An arginine next to a phenylalanine marks one edge of this site on an aspartate transaminase from Alphaproteobacteria. The binder is a 68-residue minibinder with two strands and three helices. Every structure and outcome here comes from computer modelling, and none has been tested in the laboratory.

Target, possibly one domain of the enzyme: MISQTTSNPCSISQWAAVEALNGPQDFLPARRAVYQQRRDMVVAGLNAAEGITCPTPEGAFYVYPSCAGVIGKTSPSGKVIESDKDFAAELLEQEKVAIVFGEAFGLSPAFRVSYATSTEALQEALTRIQRFCANLT

Starting binder: GNDEVIFIFPFGGEGRVPISDFKNEEKVKKLFKLFKKYMKENEPDLKDDELIEKIFEDIVEQVRKILQ

In silico complex, binder last:
Amino acid sequence: MISQTTSNPCSISQWAAVEALNGPQDFLPARRAVYQQRRDMVVAGLNAAEGITCPTPEGAFYVYPSCAGVIGKTSPSGKVIESDKDFAAELLEQEKVAIVFGEAFGLSPAFRVSYATSTEALQEALTRIQRFCANLT
Amino acid sequence: GNDEVIFIFPFGGEGRVPISDFKNEEKVKKLFKLFKKYMKENEPDLKDDELIEKIFEDIVEQVRKILQ
Repeated sequence: MISQTTSNPCSISQWAAVEALNGPQDFLPARRAVYQQRRDMVVAGLNAAEGITCPTPEGAFYVYPSCAGVIGKTSPSGKVIESDKDFAAELLEQEKVAIVFGEAFGLSPAFRVSYATSTEALQEALTRIQRFCANLT
Repeated sequence: GNDEVIFIFPFGGEGRVPISDFKNEEKVKKLFKLFKKYMKENEPDLKDDELIEKIFEDIVEQVRKILQ
């Protein structure tokens, strides 16, 4: 009983929230620690990007940072960023980082970041996002 | 400079894709299968296959413009 995903007497709502947000409850402690480390790195790295704000998520393996602070700024290409779709397109053109813009999920102006890729790829992507945002005028 | 596109969602591993792969239709087809699998596994509320395909096609089109 105690070794099963529902074996402890935690509330149904607490268990359901973990299941809905984190997937399978047999997630190993070592994998959880790596994902938490990646989450902390991603949240800090996105909040360091000019015009980006990223709340710390609870129980999720992804975040929806806001790019509201870059709307109206001009990319090095000369294009004015008027939407999260424009932000995504110019980030890909200028820094070769592919993101999914928030309008696709009904959240604007925002974008989605998953922690499920390697730490090295996340670190490089964060560096590129920070550089792109710093180069906006 | 950058010879790789970085996808900040998983492709079953690295998320780094050589930009030259976007010129190879067989590799792009394999990449789409991984992208679709990722989206379906990590975005359960986004079940619209046409939207998933359009997002990926827009990325490919834009990368190909970078390549000329």

At the start, the binder's first strand and following loop form backbone hydrogen bonds with target K96, A98 and S114. Its third helix lies against target A89, L92 and E93, and the loop before that helix meets target F105 and R112. All replacements are in the binder, and each design is compared with the baseline, the best design so far.

## Design 1

What happens with G13H in a loop and Q62Y in the third helix?

Prediction: The pair ranks lower and is not kept. The binder's new tyrosine touches target A89 and L92, as glutamine did. H13 trades glycine's backbone hydrogen bond to target T117 for one to S118, while binder G15 picks up T117. These contacts do not explain the decline.

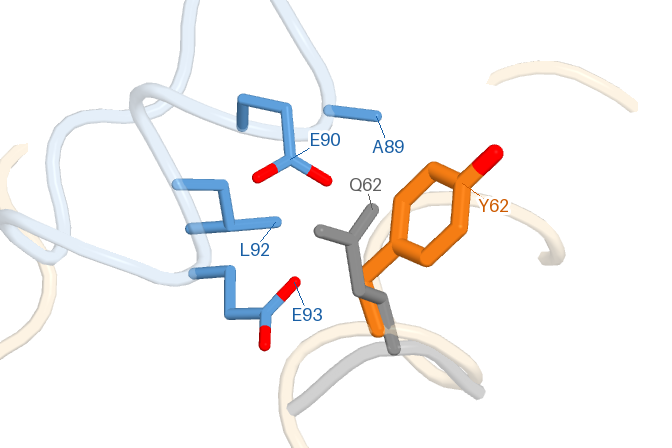
Q62Y near target A89, L92 and E93, with the old side chain gray, the new one orange and target residues blue. Only one of the repeated predictions is pictured each time, with dashes for its possible hydrogen bonds; the text follows the consensus of the predictions, so the two can differ.

## Design 2

How does the binder fare with I6F in the first strand and I66H in the third helix?

Prediction: Together they are deleterious, so the baseline stands. Binder F6 keeps its backbone bonds and reaches target V97, but loses isoleucine's contacts with A121 and A125. H66 only grazes target E93. The binder shifts, and its I8 loses a backbone bond to target S114. The ring may fit poorly here, though either replacement could be responsible.

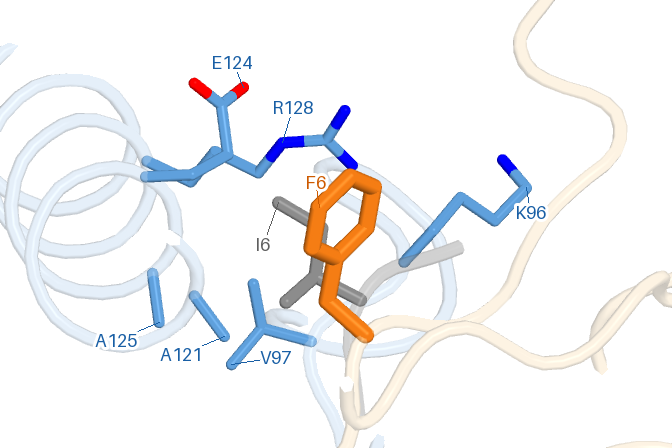
I6F among target V97, A121, E124, A125 and R128.

## Design 3

What does Q62R do on its own?

Prediction: It ranks higher and becomes the baseline. Like glutamine, arginine rests on target A89 and L92, but it also reaches E93 and forms a salt bridge. A long side chain with a positive tip plausibly suits a nonpolar patch bordered by an acid. The binder also repositions, bringing its I55 onto target F101 and its I59 off A98.

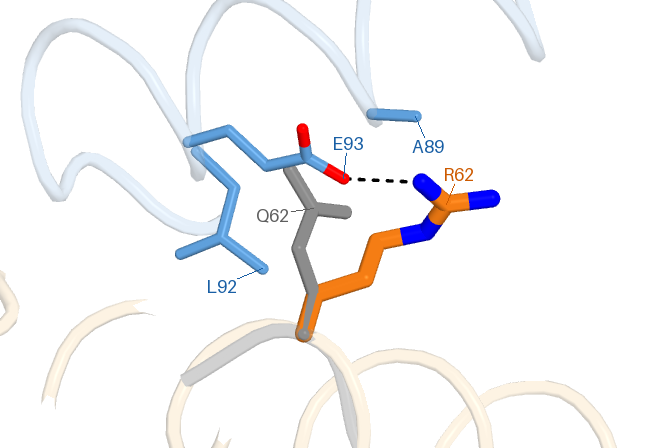
Q62R beside target A89, L92 and E93, with the old binder overlaid on the new pose.

## Design 4

What follows from E4W and V5Q in the first strand, with F9Q and E14Y in the next loop?

Prediction: The set is strongly deleterious and is dropped. In the baseline, binder E4 has a backbone hydrogen bond to target R128, E14 bonds to target S118, and V5 and F9 make only faint contact. The variant cannot be placed reliably, so neither its contacts nor the cause can be identified.

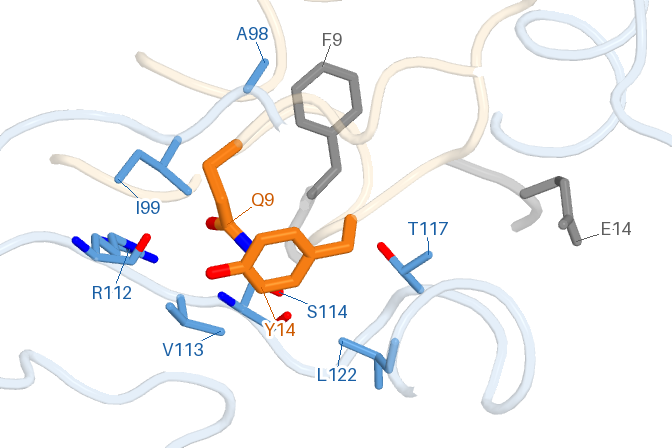
E14Y and F9Q near target I99, S114 and T117, with the variant overlaid on the earlier pose.

## Design 5

How do I8L, N42F, E43W and L46I, mostly in loops, affect the design?

Prediction: They are beneficial as a group and are carried forward. Binder L8 keeps isoleucine's contacts with target V97, I99, V113 and A125 and adds a backbone bond to S114. F42, in the second helix, reaches target Q14, A17, V18 and L21, where asparagine merely brushed R112. W43 covers target Y62 and V100 as well as F105 and R112, and I46 settles against target A104 and F105.

The binder shifts, and its D45 takes over the salt bridge that E43 made with target R112. Broader nonpolar contact probably helps, but no single replacement can be credited.

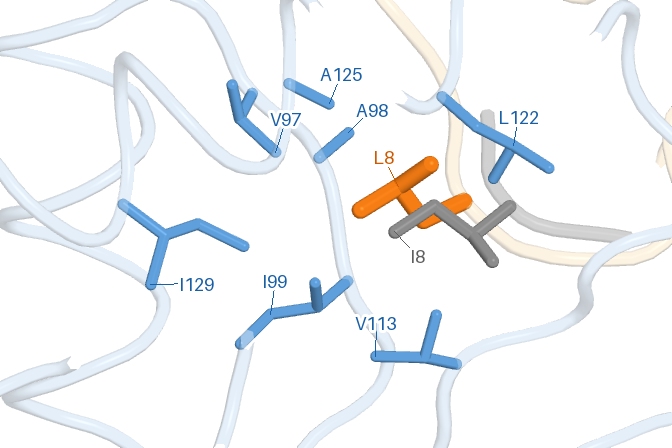
I8L among target V97, I99, V113 and A125.

## Design 6

What is the effect of W43F alone?

Prediction: The replacement is deleterious, and tryptophan stays. Phenylalanine holds on to target F105 and R112 but loses Y62 and V100. The smaller ring seems unable to span this patch.

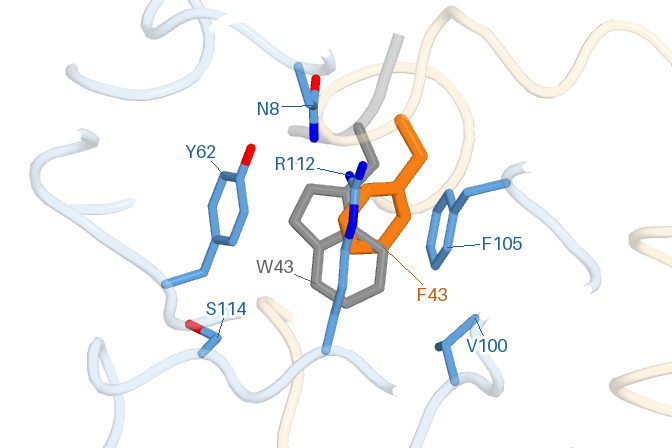
W43F among target Y62, V100, F105 and R112.

## Design 7

Where do the loop replacements P10E, P44Y and D45W rank when joined by I19M in the first helix?

Prediction: They rank below the baseline and are discarded. Binder W45 loses aspartate's salt bridge to target R112, and neither it nor Y44 finds a lasting partner. E10 is as marginal as proline was, and M19 still meets target K96. Binder W43 and I46 also lose target Y62 and F105, respectively. Disturbance of their loop is a plausible cause.

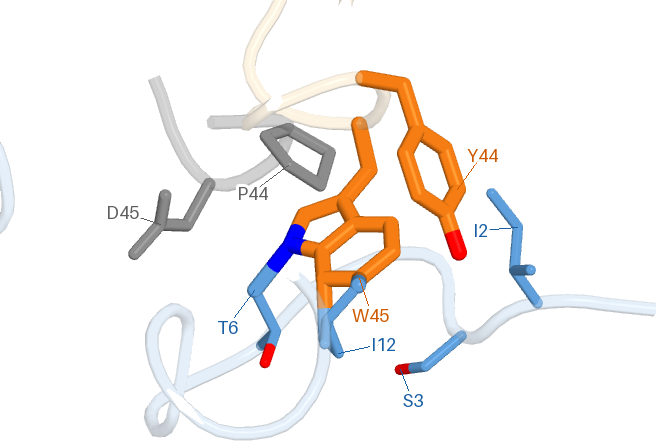
D45W and P44Y with target I2, S3, T6 and I12, the old binder overlaid on the new pose.

## Design 8

What comes of F9N and G15N in the loop between the strands?

Prediction: This design ranks higher and is the new baseline. Binder N15 touches and hydrogen-bonds to target T117, which glycine hardly reached, while binder E14 lets go of it. N9 gives up phenylalanine's contacts with target A98, I99 and V100. Asparagine suits a threonine hydroxyl and may make up for that loss, but the two effects are not separated.

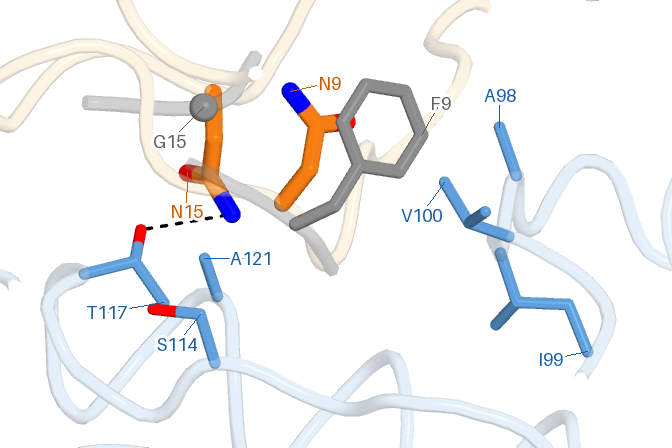
F9N and G15N near target A98, I99, V100 and T117.

## Design 9

What results from V5I and I6T in the first strand, plus F42M and I55R in the helices?

Prediction: The design ranks far lower and is set aside. With no dependable pose, its new contacts are unknown. In the baseline, binder V5 meets target K96, I6 meets E124, A125 and R128, F42 meets L21, and I55 meets F101. Putting polar threonine and charged arginine into packed positions may be costly.

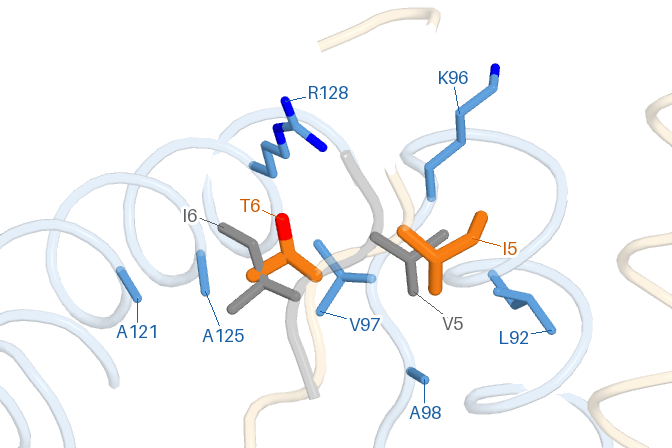
I6T and V5I near target K96, A98, A125 and R128.

## Design 10

How does the third helix respond to I59F and I66A?

Prediction: The combination is deleterious, leaving the baseline in place. Binder F59 adds target A98 and I99 to isoleucine's contact with L92, but A66 loses target E93 and scarcely reaches K96. The pose moves too. Alanine may be too short, or the ring may displace the helix.

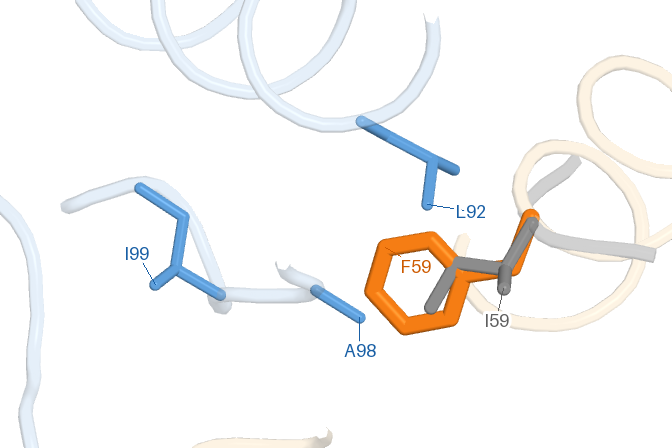
I59F beside target L92, A98 and I99.

## Design 11

What if F42N and R62Q restore two starting residues?

Prediction: The reversal is strongly deleterious and is not adopted. Binder N42 has no stable contact where phenylalanine met target L21. Q62 keeps target A89 and L92 but loses the E93 salt bridge. The binder shifts, and its L51 and I55 leave target A104 and F101. This agrees with the benefit of Q62R alone, though position 42 may contribute.

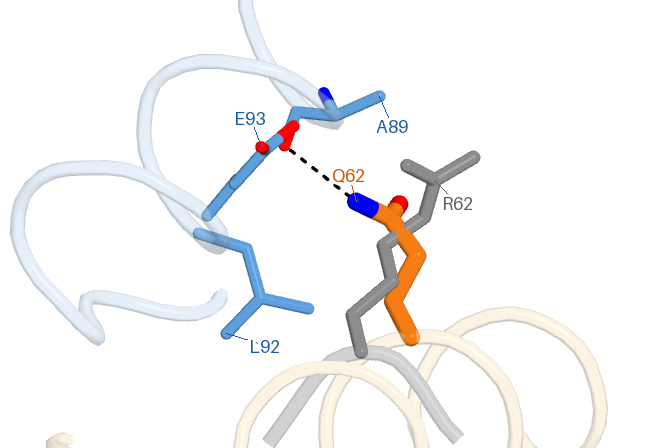
R62Q beside target A89, L92 and E93.

## Design 12

How do N2E, R16H, I19Q and I46Y, spread along the chain, perform together?

Prediction: They rank much lower, and none is retained. Binder E2 loses asparagine's hydrogen bond to target K96 and its contact with R128. Y46 leaves target F105 and only skims A104. H16 and Q19 keep target A121 and K96, respectively. Removing binder R16 from beside the like-charged target R128 apparently cannot offset the other changes, which come with a shifted pose.

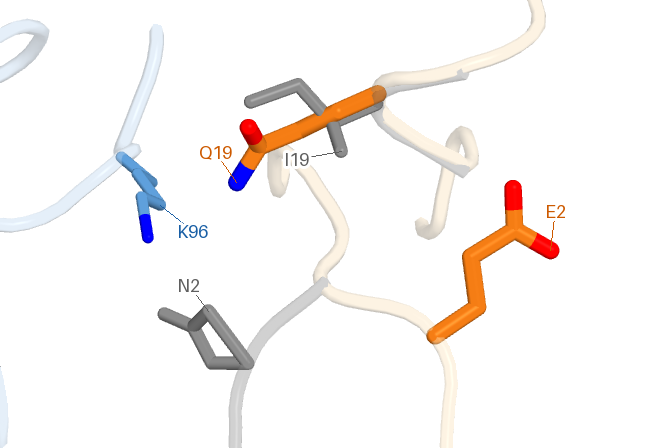
N2E and I19Q near target K96, with the old binder overlaid on the new pose.

## Design 13

What is the outcome of I6M with R62F?

Prediction: A large deleterious effect leaves the baseline unchanged. Binder M6 keeps its backbone bonds but loses target R128. F62 spreads over target K85, A88, A89, L92 and F101, yet forfeits the E93 salt bridge. The binder moves, bringing its K54 near the like-charged target K85. Wider contact may be a poor substitute for the charge pair, although methionine could share the blame.

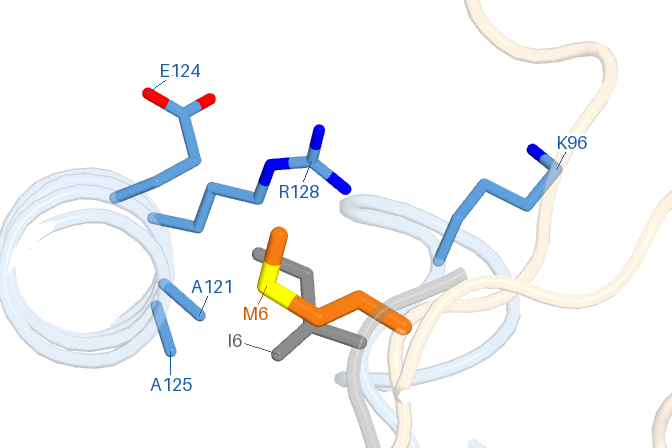
I6M among target K96, E124, A125 and R128.

## Design 14

How does W43Y fare alongside L51I in the third helix?

Prediction: The pair is neutral, so the baseline remains. Binder Y43 keeps target Y62 and R112 and exchanges V100 for F105. I51 meets target A104 as leucine did. Unlike phenylalanine, tyrosine still reaches target Y62, which may explain why it appears tolerated.

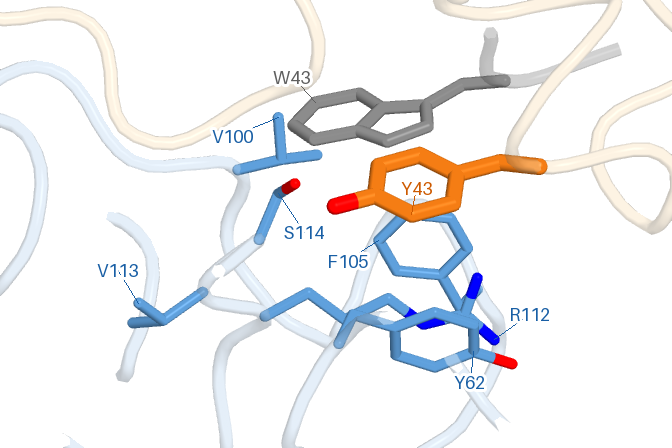
W43Y among target Y62, V100, F105 and R112.

## Design 15

What do E41L in the second helix and I46V in the next loop do?

Prediction: They rank about level with the baseline and are not taken up. Binder L41 touches target A17, where glutamate had no steady partner, and V46 preserves the contact with target F105. Valine seems large enough, and the added contact brings no evident gain.

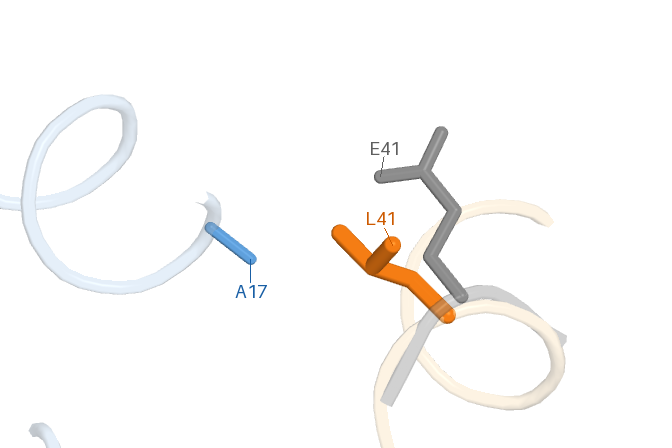
E41L near target A17, with the old binder overlaid on the new pose.

## Design 16

What happens with I19L in the first helix and E53K in the third?

Prediction: The pair is beneficial and joins the baseline. Binder L19 lies against target K96 just as isoleucine did, and position 53 has no persistent target contact before or after. The contacts leave the gain unexplained, especially as binder R62 now sits near the like-charged target K79.

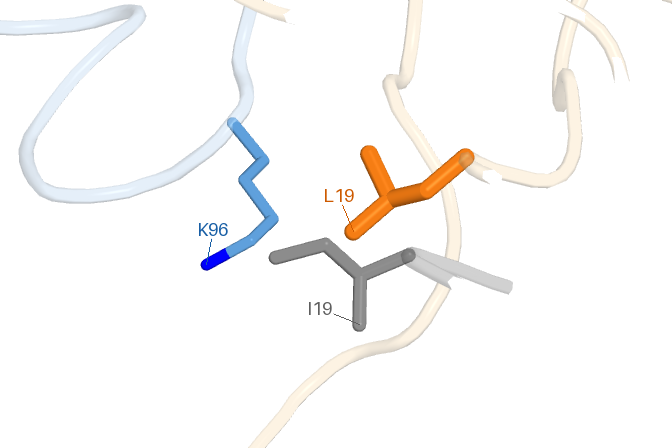
I19L beside target K96.

## Design 17

What does E41Q do by itself?

Prediction: It is neutral and is not carried forward. Glutamine brushes target A17 and A20, where glutamate made no lasting contact. As with leucine, the result suggests that this position matters little.

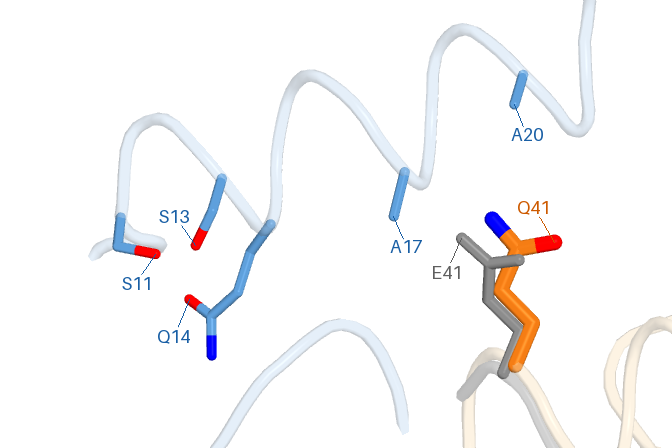
E41Q near target Q14, A17 and A20.

## What the target wants

Design 16 is the best overall and ranks far above the start, with a confidently predicted interface. It carries I8L, F9N, G15N, I19L, N42F, E43W, L46I, E53K and Q62R.

Final binder: GNDEVIFLNPFGGENRVPLSDFKNEEKVKKLFKLFKKYMKEFWPDIKDDELIKKIFEDIVERVRKILQ

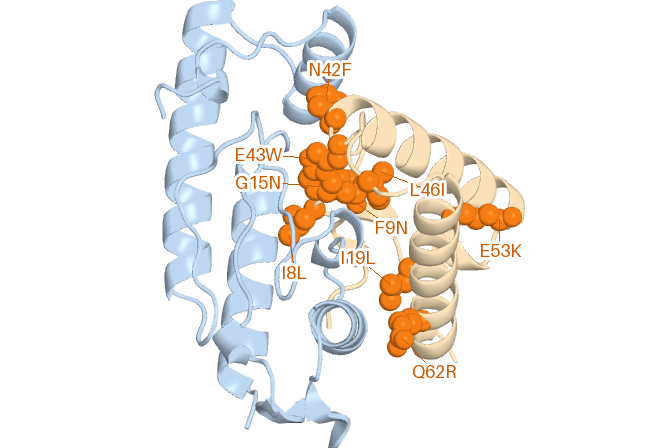
The final complex, with the target pale blue, the binder pale orange and side chains that differ from the start as orange spheres.

The predictions favor backbone pairing of binder positions 6 and 8 with target K96, A98 and S114, with branched nonpolar side chains against target A125 and its neighbors. In the third helix, they favor arginine at 62, facing target E93, amid the aliphatic I55, I59, V63 and I66.

At binder position 43 they favor tryptophan, or apparently tyrosine, reaching target Y62 and R112. These two positions, 43 and 62, have the clearest support. Evidence from combined replacements points to phenylalanine at 42 near target A17 and L21, aspartate at 45 for R112, isoleucine or valine at 46 for F105, and asparagines at 2 and 15 for K96 and T117.

The predictions disfavor phenylalanine at 43 and losing the arginine at 62. Less certainly, they argue against replacing I6 or I66 and against bulky rings at 44 to 46.